Editing a minibinder against a Cyanothece response regulator receiver protein

The target is a response regulator receiver protein from Cyanothece sp., and the sequence here may be just one domain of it. The site is a leucine-rich helical surface with charged residues at one end, plus neighboring loops and strands.

Target sequence: MKALIVDQCLLLGTLLSRDLQDLGIGAIAVDTIARAKTEILRSKPDVLITDLFFKDGDFLEFASYRELFPIILLTIHHDSIGSDELKKGVDTCLHKSVNPIPLLVVAEKLVERRRAATLCRPILSGKI

Starting binder, 64 residues: MTKNEEYKFLRKYLRNSKLYELAEKLAKEAKNMSAEEVLEKYADLPPEEQKYAKIFLKTFKEIQ

Computed backbone of the complex, before any changes:
């Protein structure tokens, strides 16, 4: 599994990427939307882990990528953000101080759900 | 401290939401100020938090 971390503060994103690497996960940190889009084109991640805001926009710039991989929002404002608004742009939201093991568990579940949904796609597209 | 030891120290303390919020404030301030200028602004922090801020700002400036 490979994670792309997009964090406005490159140091904080890098520290998280090292935590995930220590758990056996491929992880790369970038600090802008433009660099994140370039990295997605170079090598598609299995999960995107994003901050709220960047110098070149906000996390909603990634919303269309939900067709390709799950997106996790990390924010210190977790408790003040409405869940309905987040559902339009991301798969889930966690507090930015989350421990790496719980974060990885959430990421793996989201990736597994996407893989299971893809295999069941003809069944799910049936209508009555 | 070596660079690996500094990263390990910072990673240990980022599990605390108060210290994570401090880190984001320090990073925002350090975009336009030297590490020393930012540390003077936060001189009232407890000694352990001052140590954290010093290591964070040193590492932040090196990676930029």
């Amino acid at each position: 599994m490979k994670a792309l971390i997009v964090d406005q503060c490159l140091l904080l994103g890098t520290l998280l990427s090292r935590d995930l690497q220590d758990l056996g996960i491929g992880a790369i940190a970038v600090d802008t939307i433009a660099r994140a889009k370039t990295e997605i084109l170079r090598s598609k991640p299995d999960v995107l882990i994003t901050d709220l805001f960047f110098k070149d926009g906000d996390f909603l710039e990634f919303a269309s990528y939900r067709e390709l991989f799950p997106i996790i929002l990390l924010t210190i404002h977790h408790d003040s953000i409405g869940s309905d608004e987040l559902k339009k742009g991301v798969d889930t939201c966690l507090h930015k101080s989350v421990n790496p093991i719980p974060l990885l568990v959430v990421a793996e579940k989201l990736v597994e759900r996407r893989r299971a949904a893809t295999l069941c796609r003809p069944i799910l597209s049936g209508k009555i | 401290m070596t660079k690996n030891e500094e990263y390990k120290f910072l990673r240990k303390y980022l599990r605390n939401s108060k210290l994570y919020e401090l880190a984001e404030k320090l990073a925002k301030e350090a975009k336009n100020m030297s590490a020393e200028e930012v540390l003077e602004k936060y001189a009232d922090l407890p000694p352990e938090e001052q140590k954290y801020a010093k290591i964070f700002l040193k590492t932040f400036k090196e990676i930029q």

All structures and binding changes described here come from computation, and none has been measured.

Initially, binder helix 1 lies across target Leu12 and Leu15 and reaches Arg18, Asp19 and Asp22. Binder helix 4 covers target Cys9 through Leu12 and Thr14, while helix 2 extends to target Ile76, Lys96 and Ser97. Each round makes one edit to the best design so far, called the reference, and is judged against it.

Round 1. Binder Ile63 to Met, in helix 4, is computed to be favorable. Both side chains rest against target Leu10, Leu11 and Thr14, so no new partner explains the gain. Methionine is unbranched and more flexible than isoleucine, and it may settle more comfortably onto the same, mostly nonpolar patch. Met63 is carried forward in the new reference.

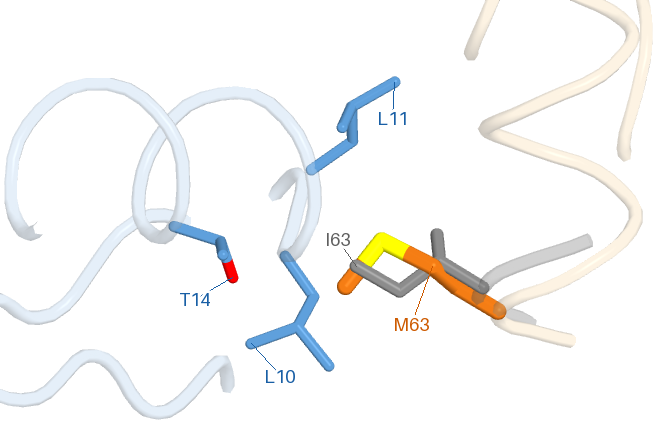
Binder Ile63 to Met, with the old side chain in gray, the new one in orange, and target Leu10, Leu11 and Thr14 in blue. Here and below, any dashes link polar atoms that lie close in one sampled model; some don't hold up in repeat predictions, and the text doesn't count them.

Round 2. With binder Leu10 to Trp, in helix 1, predicted binding is much weaker. The leucine makes a hydrophobic contact with target Leu15, whereas the tryptophan variant cannot be placed on the target with confidence. A bulky indole may not fit where the leucine sits, though there is no dependable structure to show this. Leu10 stays.

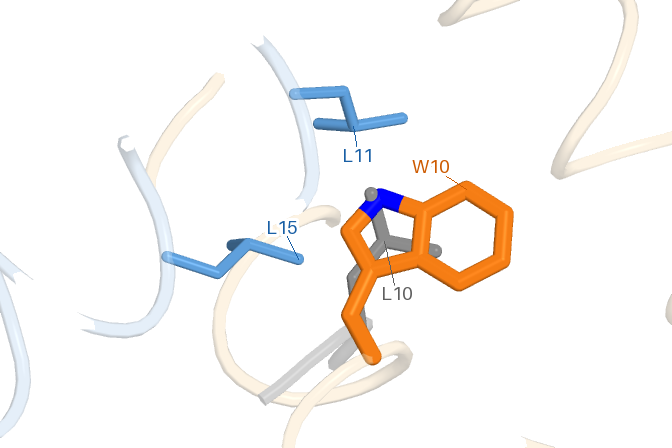
Binder Leu10 to Trp, beside target Leu11 and Leu15.

Round 3. Binder Arg11 to Val, also in helix 1, is predicted to bind far worse. The arginine lies along target Leu15, Arg18 and Asp19 and forms salt bridges with Asp19 and Asp22. No reliable binding arrangement emerges with valine. A short, neutral side chain cannot pair with those carboxylates, which probably accounts for the loss. The edit is dropped.

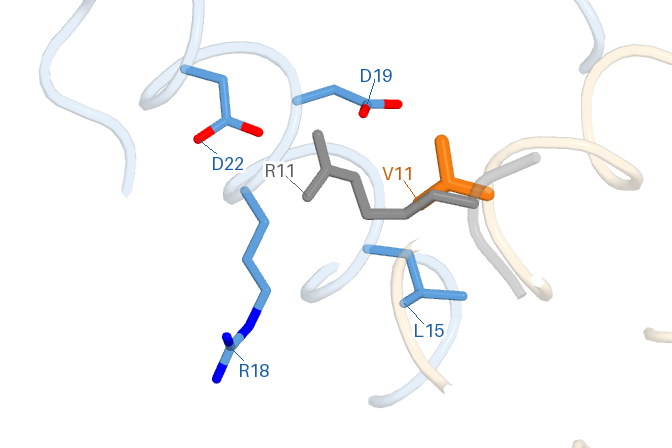
Binder Arg11 to Val, with target Leu15, Arg18, Asp19 and Asp22.

Round 4. After binder Leu14 to Trp, in helix 1, predicted affinity decreases. Leucine sits against target Leu12 and Leu15, while tryptophan instead touches Leu16 and hydrogen bonds to Asp19. Elsewhere, binder Tyr20, Glu21 and Met63 lose contact with target Ser97, Ile76 and Thr14, respectively. Such scattered losses suggest that the large ring shifts the whole binder, costing more than its hydrogen bond returns. Leu14 is kept.

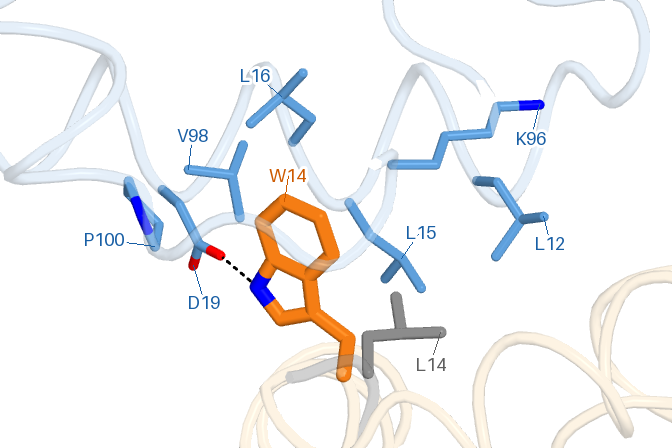
Binder Leu14 to Trp, among target residues including Leu12, Leu15, Leu16 and Asp19.

Round 5. Binder Tyr7 to Trp, in helix 1, leaves predicted binding about the same. Tryptophan keeps the tyrosine's contacts with target Leu15 and Arg18 and adds Leu11 and Thr14. However, binder Met63 loses target Thr14, and binder Arg15 loses its hydrogen bond to target Asn99. The gains and losses may simply cancel. The reference retains Tyr7.

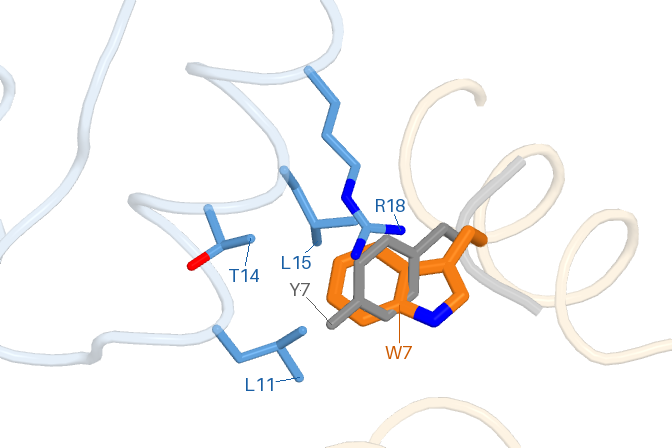
Binder Tyr7 to Trp, with target Leu11, Thr14, Leu15 and Arg18.

Round 6. Binder Asn16 to Leu, in the loop after helix 1, is computed to be strongly unfavorable. Asparagine only grazes target Ser97, and leucine finds no consistent partner. Binder Tyr20 also loses its contact with Ser97. These small differences hardly explain so large a drop, but a hydrophobic residue might disturb the loop that positions helix 2. Asn16 stays.

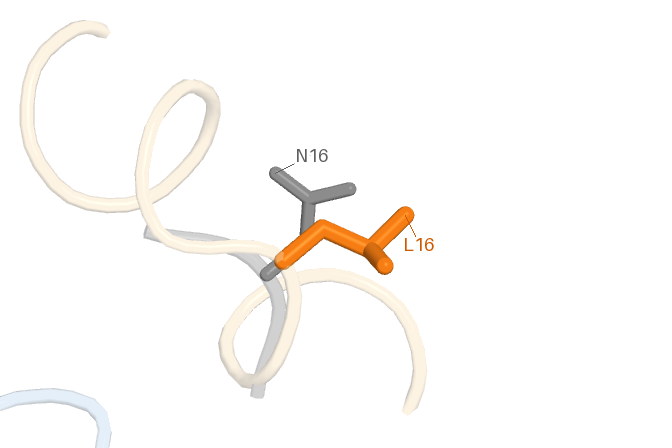
Binder Asn16 to Leu, with no target residue near enough to draw.

Round 7. With binder Asn16 to Ser, predicted affinity is essentially unchanged. Serine brushes target Ser97 much as asparagine does, although binder Arg15 loses its hydrogen bond to target Asn99 and binder Glu21 leaves target Ile76. Set beside the leucine result, this suggests that the loop suits a small polar residue, as turns often do. The reference remains as it is.

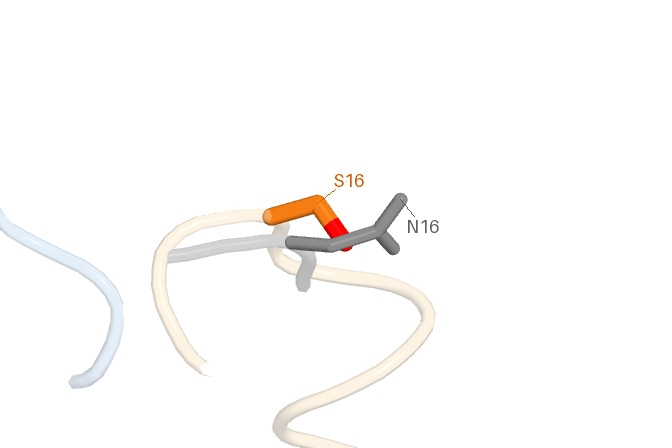
Binder Asn16 to Ser, with the target too distant to appear.

Round 8. Binder Phe56 to Tyr, in helix 4, is predicted to bind much worse. The phenyl ring lies against target Leu11 and Leu12, and with tyrosine the binder's placement becomes uncertain. The only addition is a hydroxyl, which is costly to bury without a hydrogen-bond partner. Leucine side chains offer none, making that a plausible cause. Phe56 is retained.

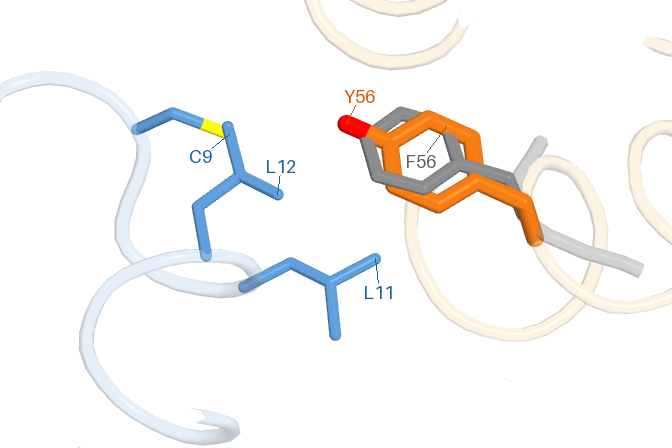
Binder Phe56 to Tyr, near target Cys9, Leu11 and Leu12.

Round 9. For binder Leu10 to Phe, predicted affinity decreases sharply. In place of leucine's contact with target Leu15, there is again no trustworthy complex to inspect. Phenylalanine is hydrophobic and smaller than tryptophan, yet both fare badly, so the position seems to need leucine's size or shape. The edit is discarded.

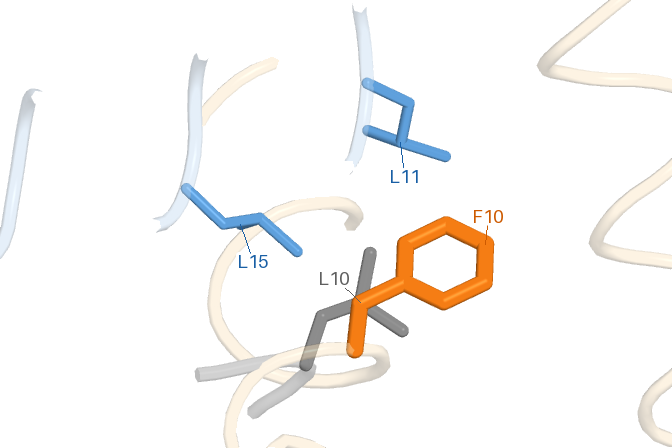
Binder Leu10 to Phe, beside target Leu11 and Leu15.

Round 10. Binder Arg11 to His is computed to be highly unfavorable. Arginine bridges to target Asp19 and Asp22, while the histidine variant has no well-defined position on the target. Histidine is polar, but shorter and mostly uncharged at neutral pH. Together with valine, it points to a need for reach and positive charge. Arg11 stays.

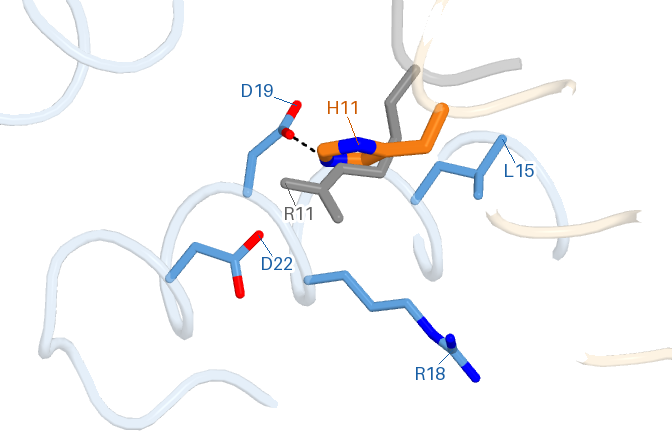
Binder Arg11 to His, with target Leu15, Arg18, Asp19 and Asp22.

Round 11. With binder Phe56 to Ile, predicted binding is far weaker. The ring that covers target Leu11 and Leu12 is gone, and the resulting complex is too uncertain to read contacts from. Isoleucine is nonpolar but shorter and beta-branched, so it probably cannot fill the same space. Given the tyrosine result, both ring shape and a nonpolar tip appear to matter. The reference keeps Phe56.

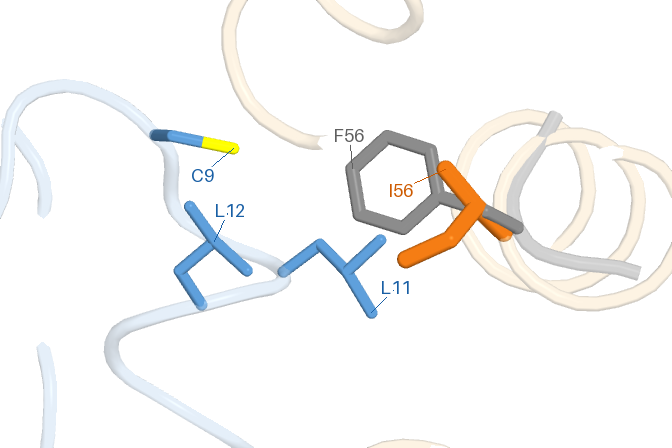
Binder Phe56 to Ile, near target Cys9, Leu11 and Leu12.

Round 12. Binder Met63 to Trp is predicted to bind far worse. Tryptophan touches the same target residues, Leu10, Leu11 and Thr14. The hydrogen bond from binder Arg15 to target Asn99 disappears, but that also happens without penalty in rounds 5 and 7, so the contacts leave the drop unexplained. Perhaps a rigid indole fits poorly where methionine can adapt. Met63 remains.

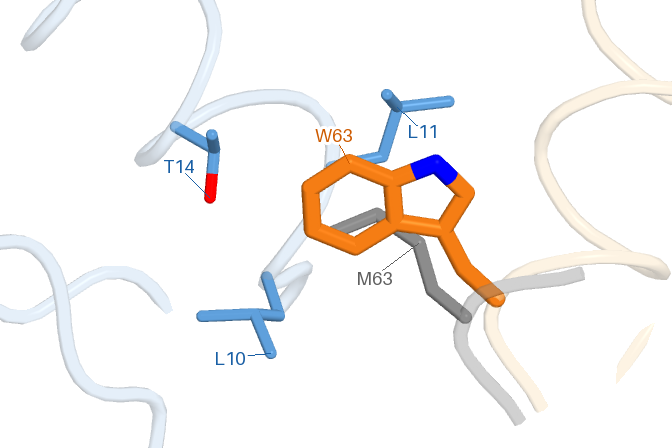
Binder Met63 to Trp, with target Leu10, Leu11 and Thr14.

Round 13. After binder Arg15 to Val, in helix 1, predicted affinity decreases greatly. Arginine forms a salt bridge with target Asp19, hydrogen bonds to Asn99, and leans against Asn99 and Pro100. Valine merely skims Ser97, Val98 and Asn99. It likely lacks the length and charge to link these two parts of the target. The edit is not kept.

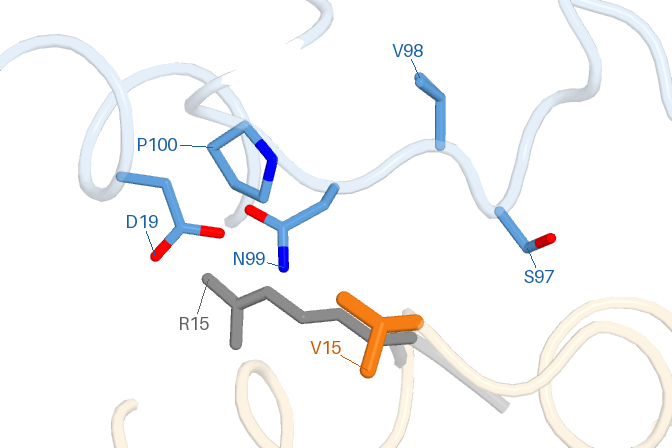
Binder Arg15 to Val, with target Asp19, Ser97, Val98, Asn99 and Pro100.

Round 14. With binder Glu21 to Val, in helix 2, predicted binding is stronger. Both residues contact Ile76 in a target loop, but valine offers that hydrocarbon side chain a nonpolar neighbor in place of a charged one, which may explain the gain. Binder Arg15 loses its hydrogen bond to target Asn99, another sign that this bond is dispensable. Val21 joins Met63 in the reference.

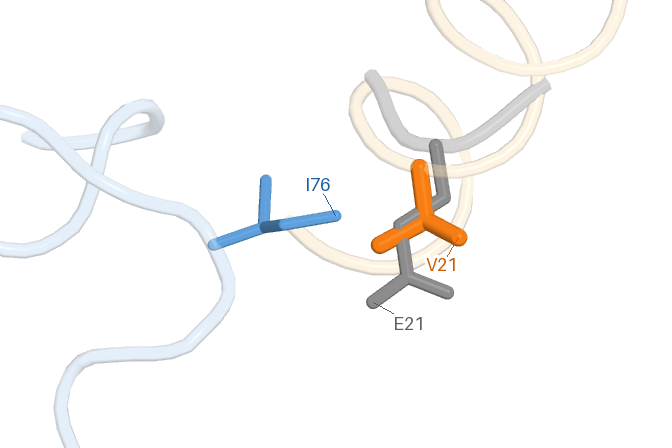
Binder Glu21 to Val, next to target Ile76.

Round 15. Binder Arg15 to Lys is computed to be unfavorable. Lysine preserves the contact with target Pro100 but loses the salt bridge to Asp19, while binder Ala27 picks up a contact with target Cys9. Positive charge alone seems insufficient here, and arginine's longer reach and broad guanidinium group are probably what engage the aspartate. Arg15 stays.

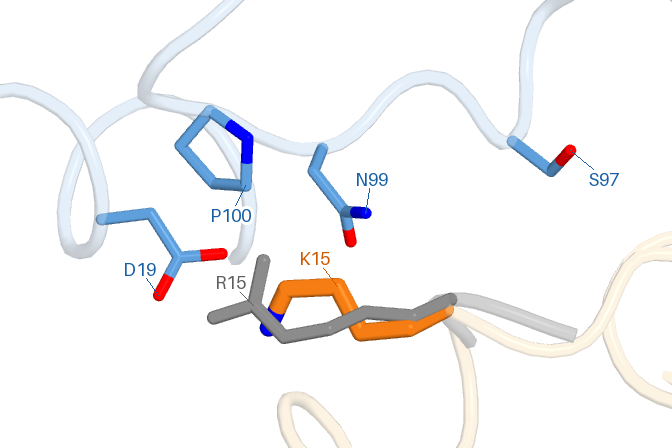
Binder Arg15 to Lys, with target Asp19, Ser97, Asn99 and Pro100.

Round 16. Binder Tyr7 to Arg is predicted to bind worse. In the current reference, tyrosine touches target Leu11, Leu15 and Arg18. Arginine keeps only the packing against Leu15 and brings its positive charge close to target Arg18. Repulsion is a likely cause, possibly compounded by the lost packing. The edit is set aside.

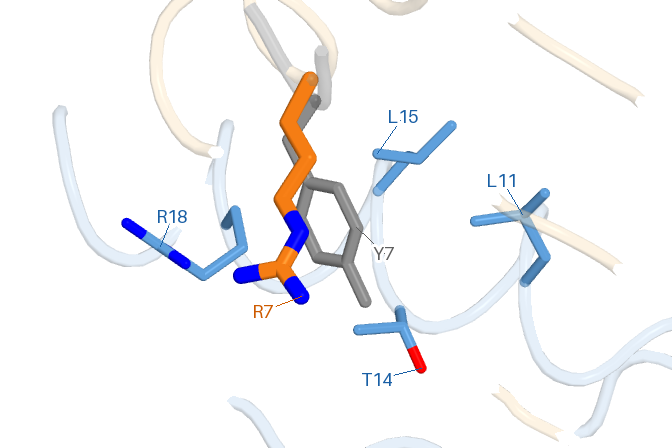
Binder Tyr7 to Arg, with target Leu11, Thr14, Leu15 and Arg18.

Round 17. With binder Tyr7 to Glu, predicted affinity increases. Glutamate gives up target Leu11, stays against Leu15 and Arg18, and adds a salt bridge to Arg18. Charge offers a consistent reading of this position: a larger neutral ring changes little, a positive residue hurts, and a negative one helps. Glu7 enters the reference.

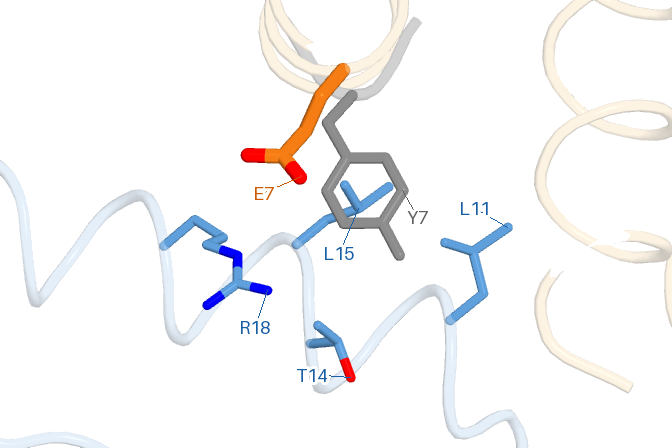
Binder Tyr7 to Glu, with target Leu11, Thr14, Leu15 and Arg18.

The best design overall combines Tyr7 to Glu, Glu21 to Val and Ile63 to Met. It is predicted to bind far better than the starting binder, and its interface is modelled with confidence.

Final sequence: MTKNEEEKFLRKYLRNSKLYVLAEKLAKEAKNMSAEEVLEKYADLPPEEQKYAKIFLKTFKEMQ

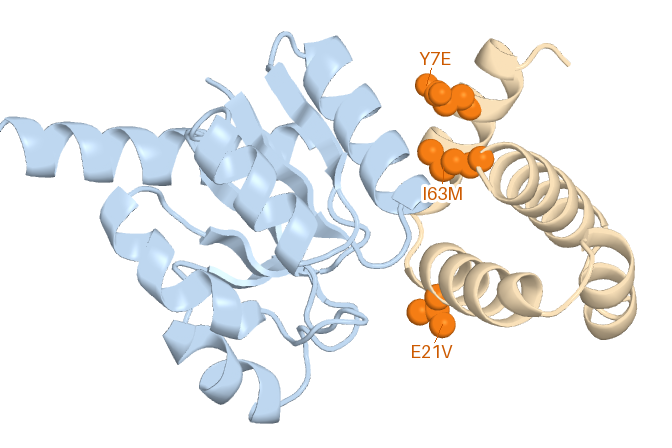
The whole final complex, with the target in pale blue, the binder in pale orange, and side chains that differ from the start as orange spheres.

For this target, the predictions favor closely fitted nonpolar side chains over the leucine patch. Binder Leu10 and Leu14 together cover target Leu12 and Leu15, Phe56 covers Leu11 and Leu12, and flexible Met63 meets Leu10, Leu11 and Thr14. A small hydrophobic residue at binder position 21 suits target Ile76. Binder Tyr20, Glu24, Thr59 and Phe60 also line the interface, with Glu24 paired to target Lys96 but close to the like-charged Asp51. No edit tests their preferences.

Beside that patch, the predictions favor complementary charges with enough reach: glutamate at binder position 7 for target Arg18, arginine at 11 for Asp19 and Asp22, and arginine at 15 for Asp19. Binder loop position 16 fares best when small and polar.

On the binder, the predictions argue against aromatic rings at 10, tryptophan at 14 or 63, an added hydroxyl or a lost ring at 56, shorter replacements for either of those arginines, leucine at 16, and positive charge at 7. None of the tryptophan edits improves predicted binding, so matching shape and charge looks more productive here than adding bulk.